Student: The target is a nucleic acid-binding protein from the Rhizobium/Agrobacterium group: MTQVVIVVPDAGPLISLAKAKRLDLLIALRLPVYVMDQVYWEATRNKDKPDALAIIGFVEANADLVHIAETETGENARFAREAGRVGKRQSSLGEAAISEFLTGFEARFADTAALLIYEDSDFTRRRIIIPDNVHVVSTKSFIYGLQNRKLIDDAAAIWQSIREAGRQPSDQEVDQPGNVGSDRTQW

The starting minibinder is: SKEEIREKYFPKFRELFRQLDEIFEKRERGEMSDEEYDRQDEEIWEKAHELSEEQKRELREVERREQ

The two are predicted to dock like this:
């Protein structure tokens, strides 16, 4: 039996769902959720923001399903960011951390698939290793997929509240290397 | 088996990611120029993508044999 996990590789989906007050959607399927450690740190470092507090509370309240994924490259990226170094020069350590996690996960769990939720419209330009057992979906497709599975009945309202909060998540599906044309809502 | 292929490739990926860490730290210490960093970064990612395509081909071949 193929197991499925959810991977959050970027802060965008966390922030968007926090602003909509619907972080609960990440666990609606009762599947394990892996949030990259650099992503968690970035989304929660400013404790003055209500969405940062909501994300912290969500992760702590749901520790049975929501895990912070640590990698060596992610740790180094976080330390560099905390030191103020990353803001002036592009680096690929964020992409490397995601790739390290995904390739390490593939090695351990041959019969497990991952549903990777992205929000950044330039995702296809990122240098990320996407193994065959990873299916990539946008935040919008994730939300509507939950409605298609009858886990919610208000996907359009949720999507609209994200946009009204000033977020501009992509509303188009991007092709991923080696997986063009996959039906992302049947995850 | 697929598990054997995955165990074969994981250390190769980990080495490439370690190299990315290494060149990042060298640039931050001033031991590598921005231009040399960009060149090596691109080279390492090209290798990582080639490695990924190689692994995918091996996994698909094993899958055909086991069907």
């Amino acid at each position: 039996m193929t197991q499925v996990v959810i991977v959050v590789p970027d802060a965008g989906p966390l922030i968007s769902l926090a602003k909509a007050k619907r972080l609960d959607l990440l666990i609606a399927l009762r599947l394990p959720v892996y949030v990259m450690d650099q992503v968690y740190w970035e989304a929660t470092r400013n404790k003055d923001k209500p969405d940062a507090l909501a994300i912290i509370g969500f992760v702590e309240a749901n520790a049975d399903l929501v895990h912070i994924a640590e990698t060596e490259t992610g740790e180094n990226a976080r330390f560099a960011r905390e030191a103020g170094r990353v803001g002036k020069r592009q680096s690929s350590l964020g992409e490397a951390a995601i790739s390290e996690f995904l390739t390490g996960f593939e090695a351990r769990f041959a019969d497990t698939a991952a549903l990777l939720i992205y929000e950044d419209s330039d995702f296809t330009r990122r240098r990320i290793i996407i193994p065959d057992n990873v299916h990539v979906v946008s935040t919008k497709s994730f939300i509507y997929g939950l409605q298609n599975r009858k886990l919610i009945d208000d996907a359009a309202a949720i999507w609209q509240s994200i946009r009204e909060a000033g977020r501009q998540p992509s509303d188009q599906e991007v092709d991923q290397p080696g997986n063009v044309g996959s039906d992302r809502t049947q995850w | 088996s697929k598990e054997e292929i995955r165990e074969k490739y994981f250390p190769k990926f980990r080495e490439l990611f370690r190299q990315l860490d290494e060149i990042f730290e060298k640039r931050e210490r001033g031991e590598m120029s921005d231009e040399e960093y960009d060149r090596q970064d691109e080279e390492i990612w090209e290798k990582a993508h080639e490695l990924s395509e190689e692994q995918k081909r091996e996994l698909r071949e094993v899958e055909r044999r086991e069907q």

Where do they meet?

Tutor: Two binder helices lie across target helices carrying N76, A80, L93 and T103, and loops carrying R89, S92 and I129. Residues we name above 67 are the target's; the rest are the binder's. All structures and binding effects here are predictions from modelled interfaces, not measurements. Each step is compared with the incumbent, the best design so far.

Student: Step one makes R6I, E42Y and A48Y. R6 salt-bridges E106 and contacts A110, E42 grazes R127, and A48 rests on I129.

Tutor: The predicted effect is strongly negative, and no reliable pose emerges. Tyrosine may crowd I129, but the edits cannot be separated.

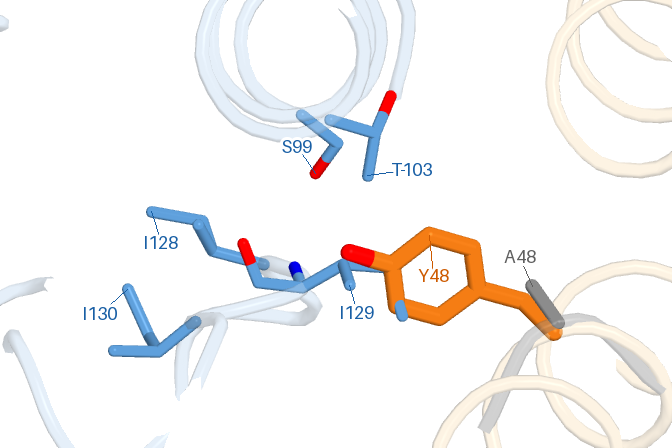
A48Y overlaid on the earlier pose near target T103 and I129, with the old side chain gray, the new orange and target residues blue. Dashes in these pictures mark polar contacts in a single prediction; the text counts only contacts that most of the models share.

Student: What about F17L with R60Y? F17 lies against S99 and E100, while R60 brushes D132.

Tutor: They have a large negative predicted effect. The placement becomes uncertain; perhaps leucine covers the target helix less well than a flat ring.

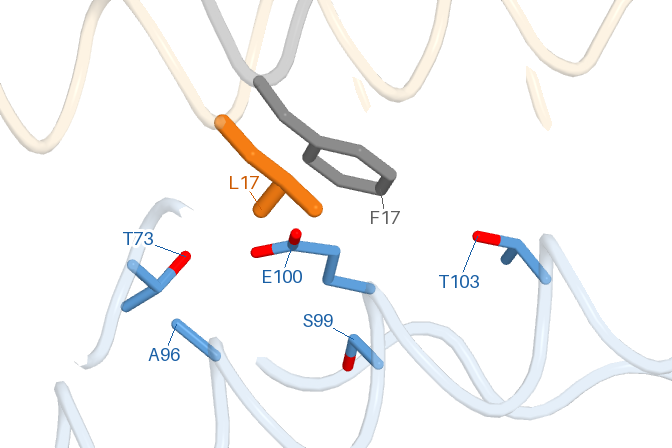
F17L beside target A96, S99 and E100.

Student: Next come R6L, W45R and A48L. We know R6 and A48; W45 hydrogen-bonds to S92 and packs against E95, A96 and R127 through I129.

Tutor: The prediction is sharply negative, with no dependable pose. Trading a broad ring for a positive charge near R127 is a plausible cause.

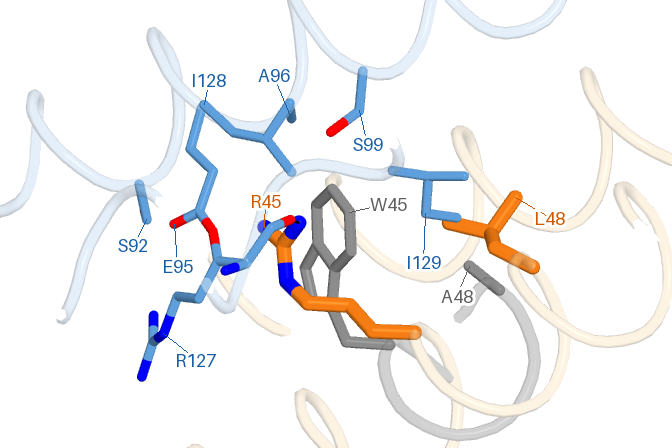
W45R and A48L near target S92, R127 and I129.

Student: And F10Y with D41N? F10 covers T103, G104 and A107. D41 hydrogen-bonds to S92 and salt-bridges R127.

Tutor: Strongly negative, by prediction. Y10 keeps the same neighbours, but N41 loses both bonds and only skims R127. That suggests the charge matters, though the added hydroxyl could also cost something.

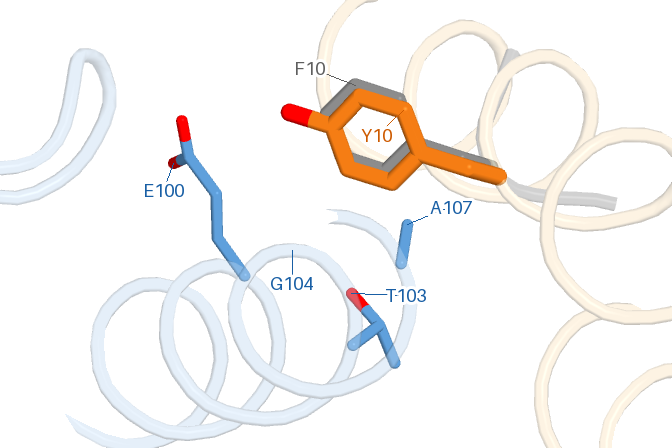
F10Y against target T103, G104 and A107.

Student: Step five combines E28Y, Y37Q and H49L. E28 lightly touches R85, Y37 grazes S91 and S92, and H49 sits on I129.

Tutor: The predicted effect is heavily negative. Y28 packs on R85 and L49 stays on I129, but Q37 loses contact. The binder shifts, giving up the R6–E106 bridge and D21's packing on N76, which may outweigh any local gain.

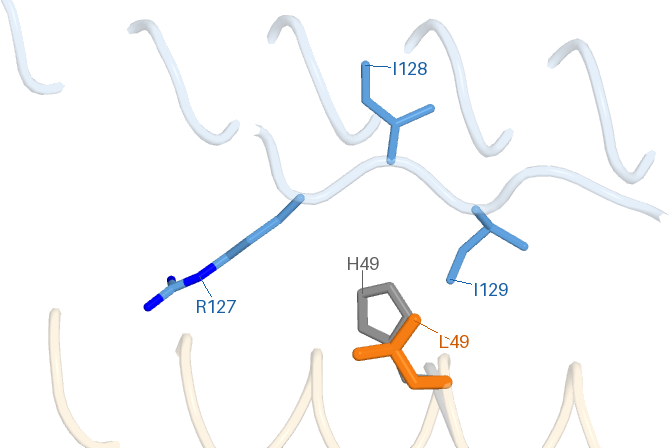
H49L beside target R127, I128 and I129.

Student: How do F13L, F17E and D34M fare? F13 spans T103 and I129, F17 meets S99 and E100, and D34 touches R89.

Tutor: Their predicted effect is very negative, and the model cannot settle on a pose. Two rings disappear, and E17 would probably be repelled by E100.

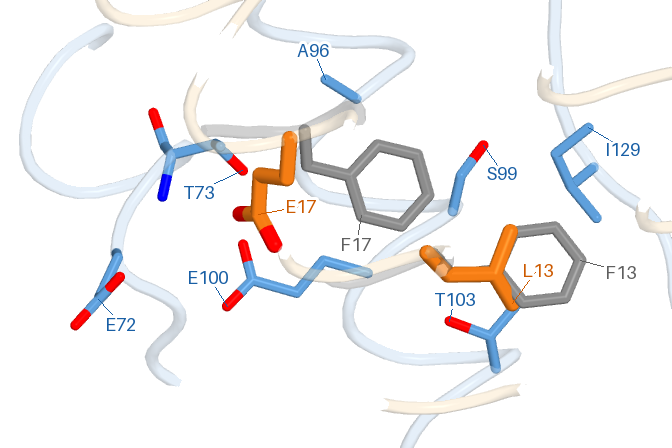
F17E and F13L overlaid on the earlier pose near target E100, T103 and I129.

Student: Then D34E, D41K and H49Y, at the contacts with R89, with S92 and R127, and with I129, respectively?

Tutor: A large negative effect is predicted, without a trustworthy pose. Lysine would face R127 with like charge, a reasonable suspect.

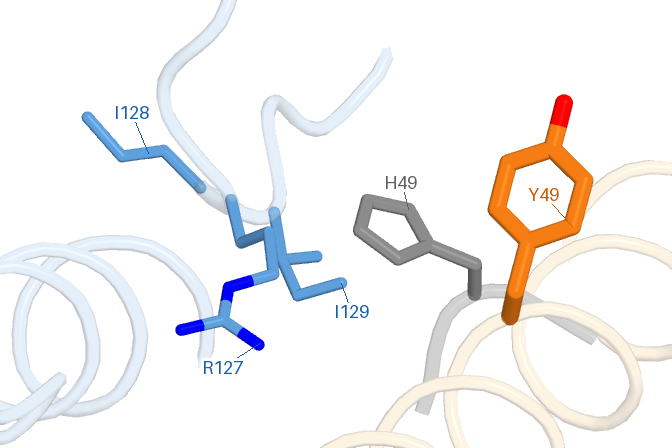
H49Y overlaid on the earlier pose beside target R127, I128 and I129.

Student: Step eight pairs F24Y with R60E. F24 nestles against A80, S91 and L93, and R60 lies by D132.

Tutor: The predicted effect is strongly negative, and the pose is unresolved. A hydroxyl may suit that largely nonpolar patch poorly, or E60 may repel D132.

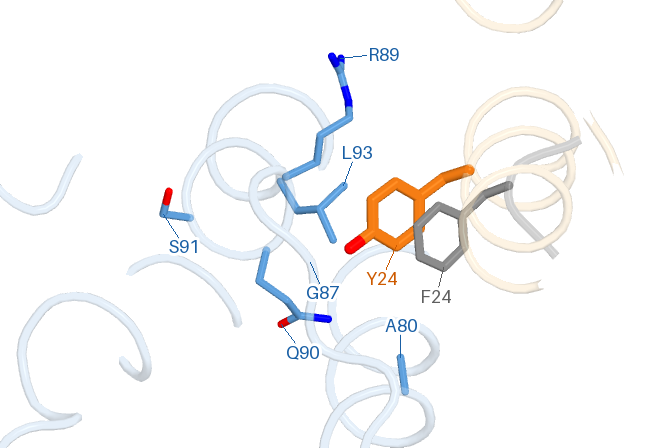
F24Y among target A80, S91 and L93.

Student: What about F24G and W45A, replacing the rings on L93 and on A96 and I129?

Tutor: The prediction turns steeply negative, with no convincing placement. Both helices probably lose too much packing surface, and glycine can also loosen a helix.

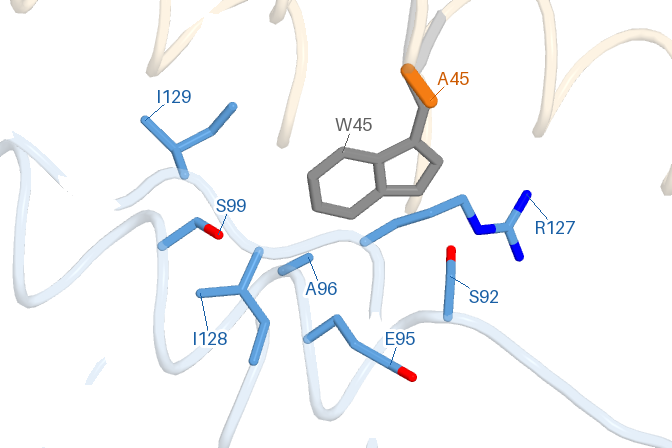
W45A overlaid on the earlier pose near target S92, A96 and I129.

Student: A48K, H49R and S52R all replace residues touching I129. What happens?

Tutor: Their predicted effect is strongly negative. No pose is reliable, but long positive side chains seem ill suited to surrounding an isoleucine near R127. The starting design remains the incumbent.

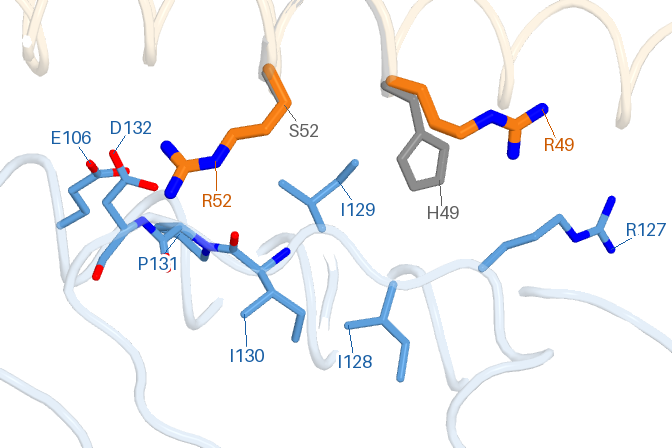
H49R and S52R overlaid on the earlier pose near target R127, I129 and D132.

Student: Step eleven makes D21V, F24W and S52D. D21 hydrogen-bonds to N76, F24 contacts A80, S91 and L93, and S52 touches I129.

Tutor: The predicted effect is strongly positive, and all three carry forward. V21 packs on N76, W24 on A80 and L93, and D52 on I129. F10 trades A107 for E100, E25 reaches A80, and R6 loses a hydrogen bond to A110. More nonpolar surface may seat the first helix better, though no edit earns credit alone.

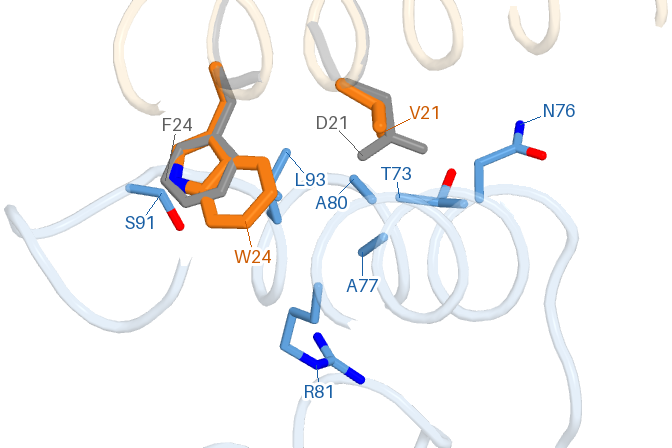
F24W and D21V near target N76, A80 and L93, with the old binder overlaid on the new pose.

Student: From there, D41E and Q55K? D41 still bonds to S92 and R127; Q55 has no consistent partner.

Tutor: Together they have a positive predicted effect and join the incumbent. E41 keeps both bonds, adds one to S92's backbone and packs on R127, while K55 salt-bridges E106. Longer reach and complementary charge likely outweigh the loss of R60's bridge to D132.

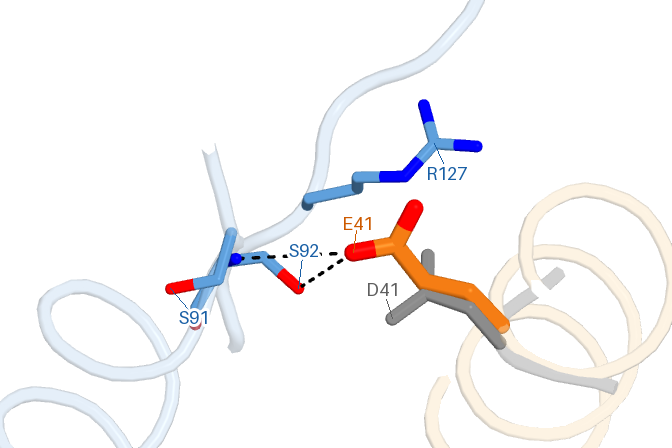
D41E beside target S91, S92 and R127.

Student: Next are R27N, R29Q and E42Y. R27 packs on R89 and hydrogen-bonds to R89 and Q90, R29 lies against R85, and E42 has no stable contact.

Tutor: The predicted effect is about neutral, so the incumbent stays. N27 only skims the loop, Q29's backbone bonds to R85, and Y42 packs on R126. Relief from like charges may offset lost hydrogen bonds.

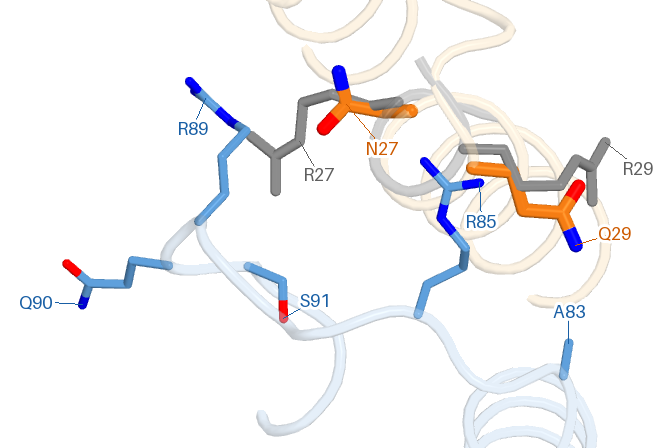
R27N and R29Q near target R85, R89 and Q90.

Student: And R6V with L20E? R6 bridges E106 and touches A107 and A110; L20 rests on L93.

Tutor: Essentially no change is predicted, and neither is kept. V6 still packs on E106 and A107, while E20 grazes S92 and L93. A new R18–E72 bridge may compensate, so R6's bridge looks dispensable here.

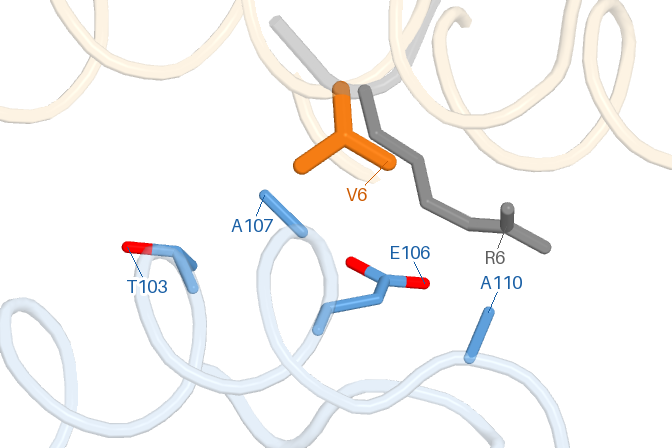
R6V beside target E106, A107 and A110.

Student: What of R6K, F13V and W45T? R6 pairs with E106, F13 spans T103 and I129, and W45 reaches from S92 to I129.

Tutor: The predicted effect is large and negative. K6 packs without the bridge, while V13 and T45 hardly reach the target and both leave I129. Since R6V was tolerated, the missing rings are the likelier cause.

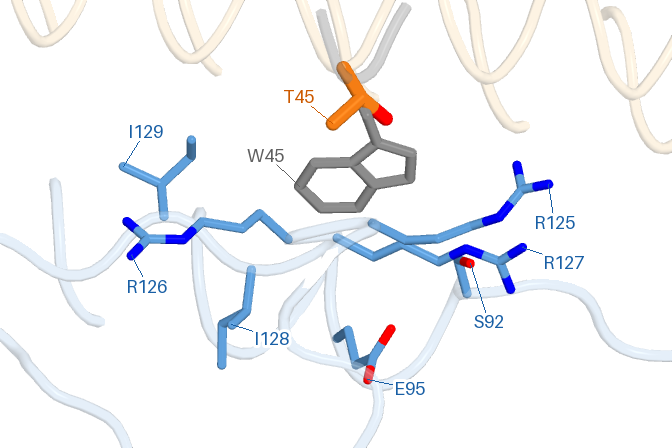
W45T near target S92, R126, R127 and I129.

Student: Step sixteen makes R14Q and A48P. R14 salt-bridges E72 and E100, and A48 sits on I129.

Tutor: The predicted effect is negative. Q14 hydrogen-bonds to E100 but loses both bridges, although R18 picks up E72. P48 still touches I129, but proline may distort the helix; either edit could be responsible.

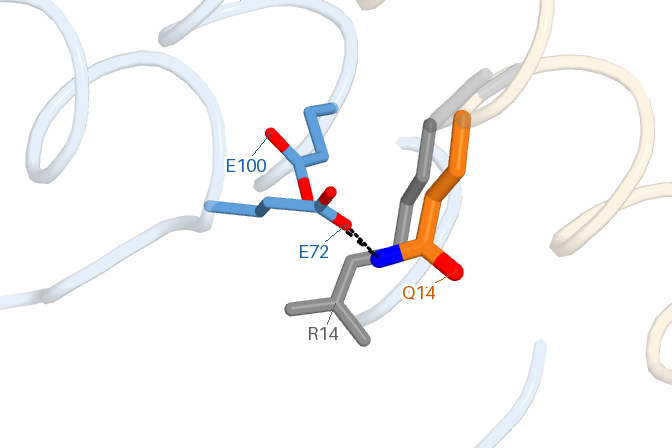
R14Q beside target E72 and E100.

Student: Which design is best overall?

Tutor: The one from step twelve, carrying D21V, F24W, D41E, S52D and Q55K. Its interface is confidently modelled, and its predicted binding is far better than the start's: SKEEIREKYFPKFRELFRQLVEIWEKRERGEMSDEEYDRQEEEIWEKAHELDEEKKRELREVERREQ

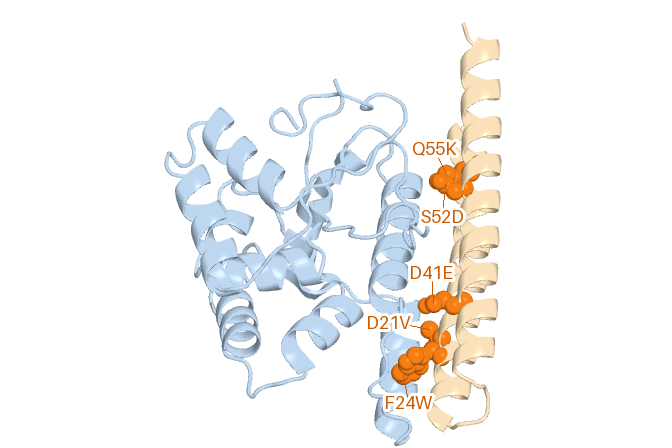
The final complex, with the target pale blue, the binder pale orange and changed side chains as orange spheres.

Student: So what does this target want?

Tutor: The predictions favor an aromatic core: F10, F13 and F17 along the helix bearing E100 and T103, W24 on A80 and L93, and W45 between S92 and I129. They favor valine at 21 and a small residue at 48, with H49 and D52 also meeting I129. Charges should complement the target: glutamate at 41 for R127 and S92, R14 for E72 and E100, and K55 for E106. Positions 6, 20, 27, 29 and 42 appear more forgiving.

They disfavor shrinking the rings, removing the acid at 41, crowding I129 with long positive side chains, and proline at 48. Because the edits came in groups, each single-position preference remains an inference.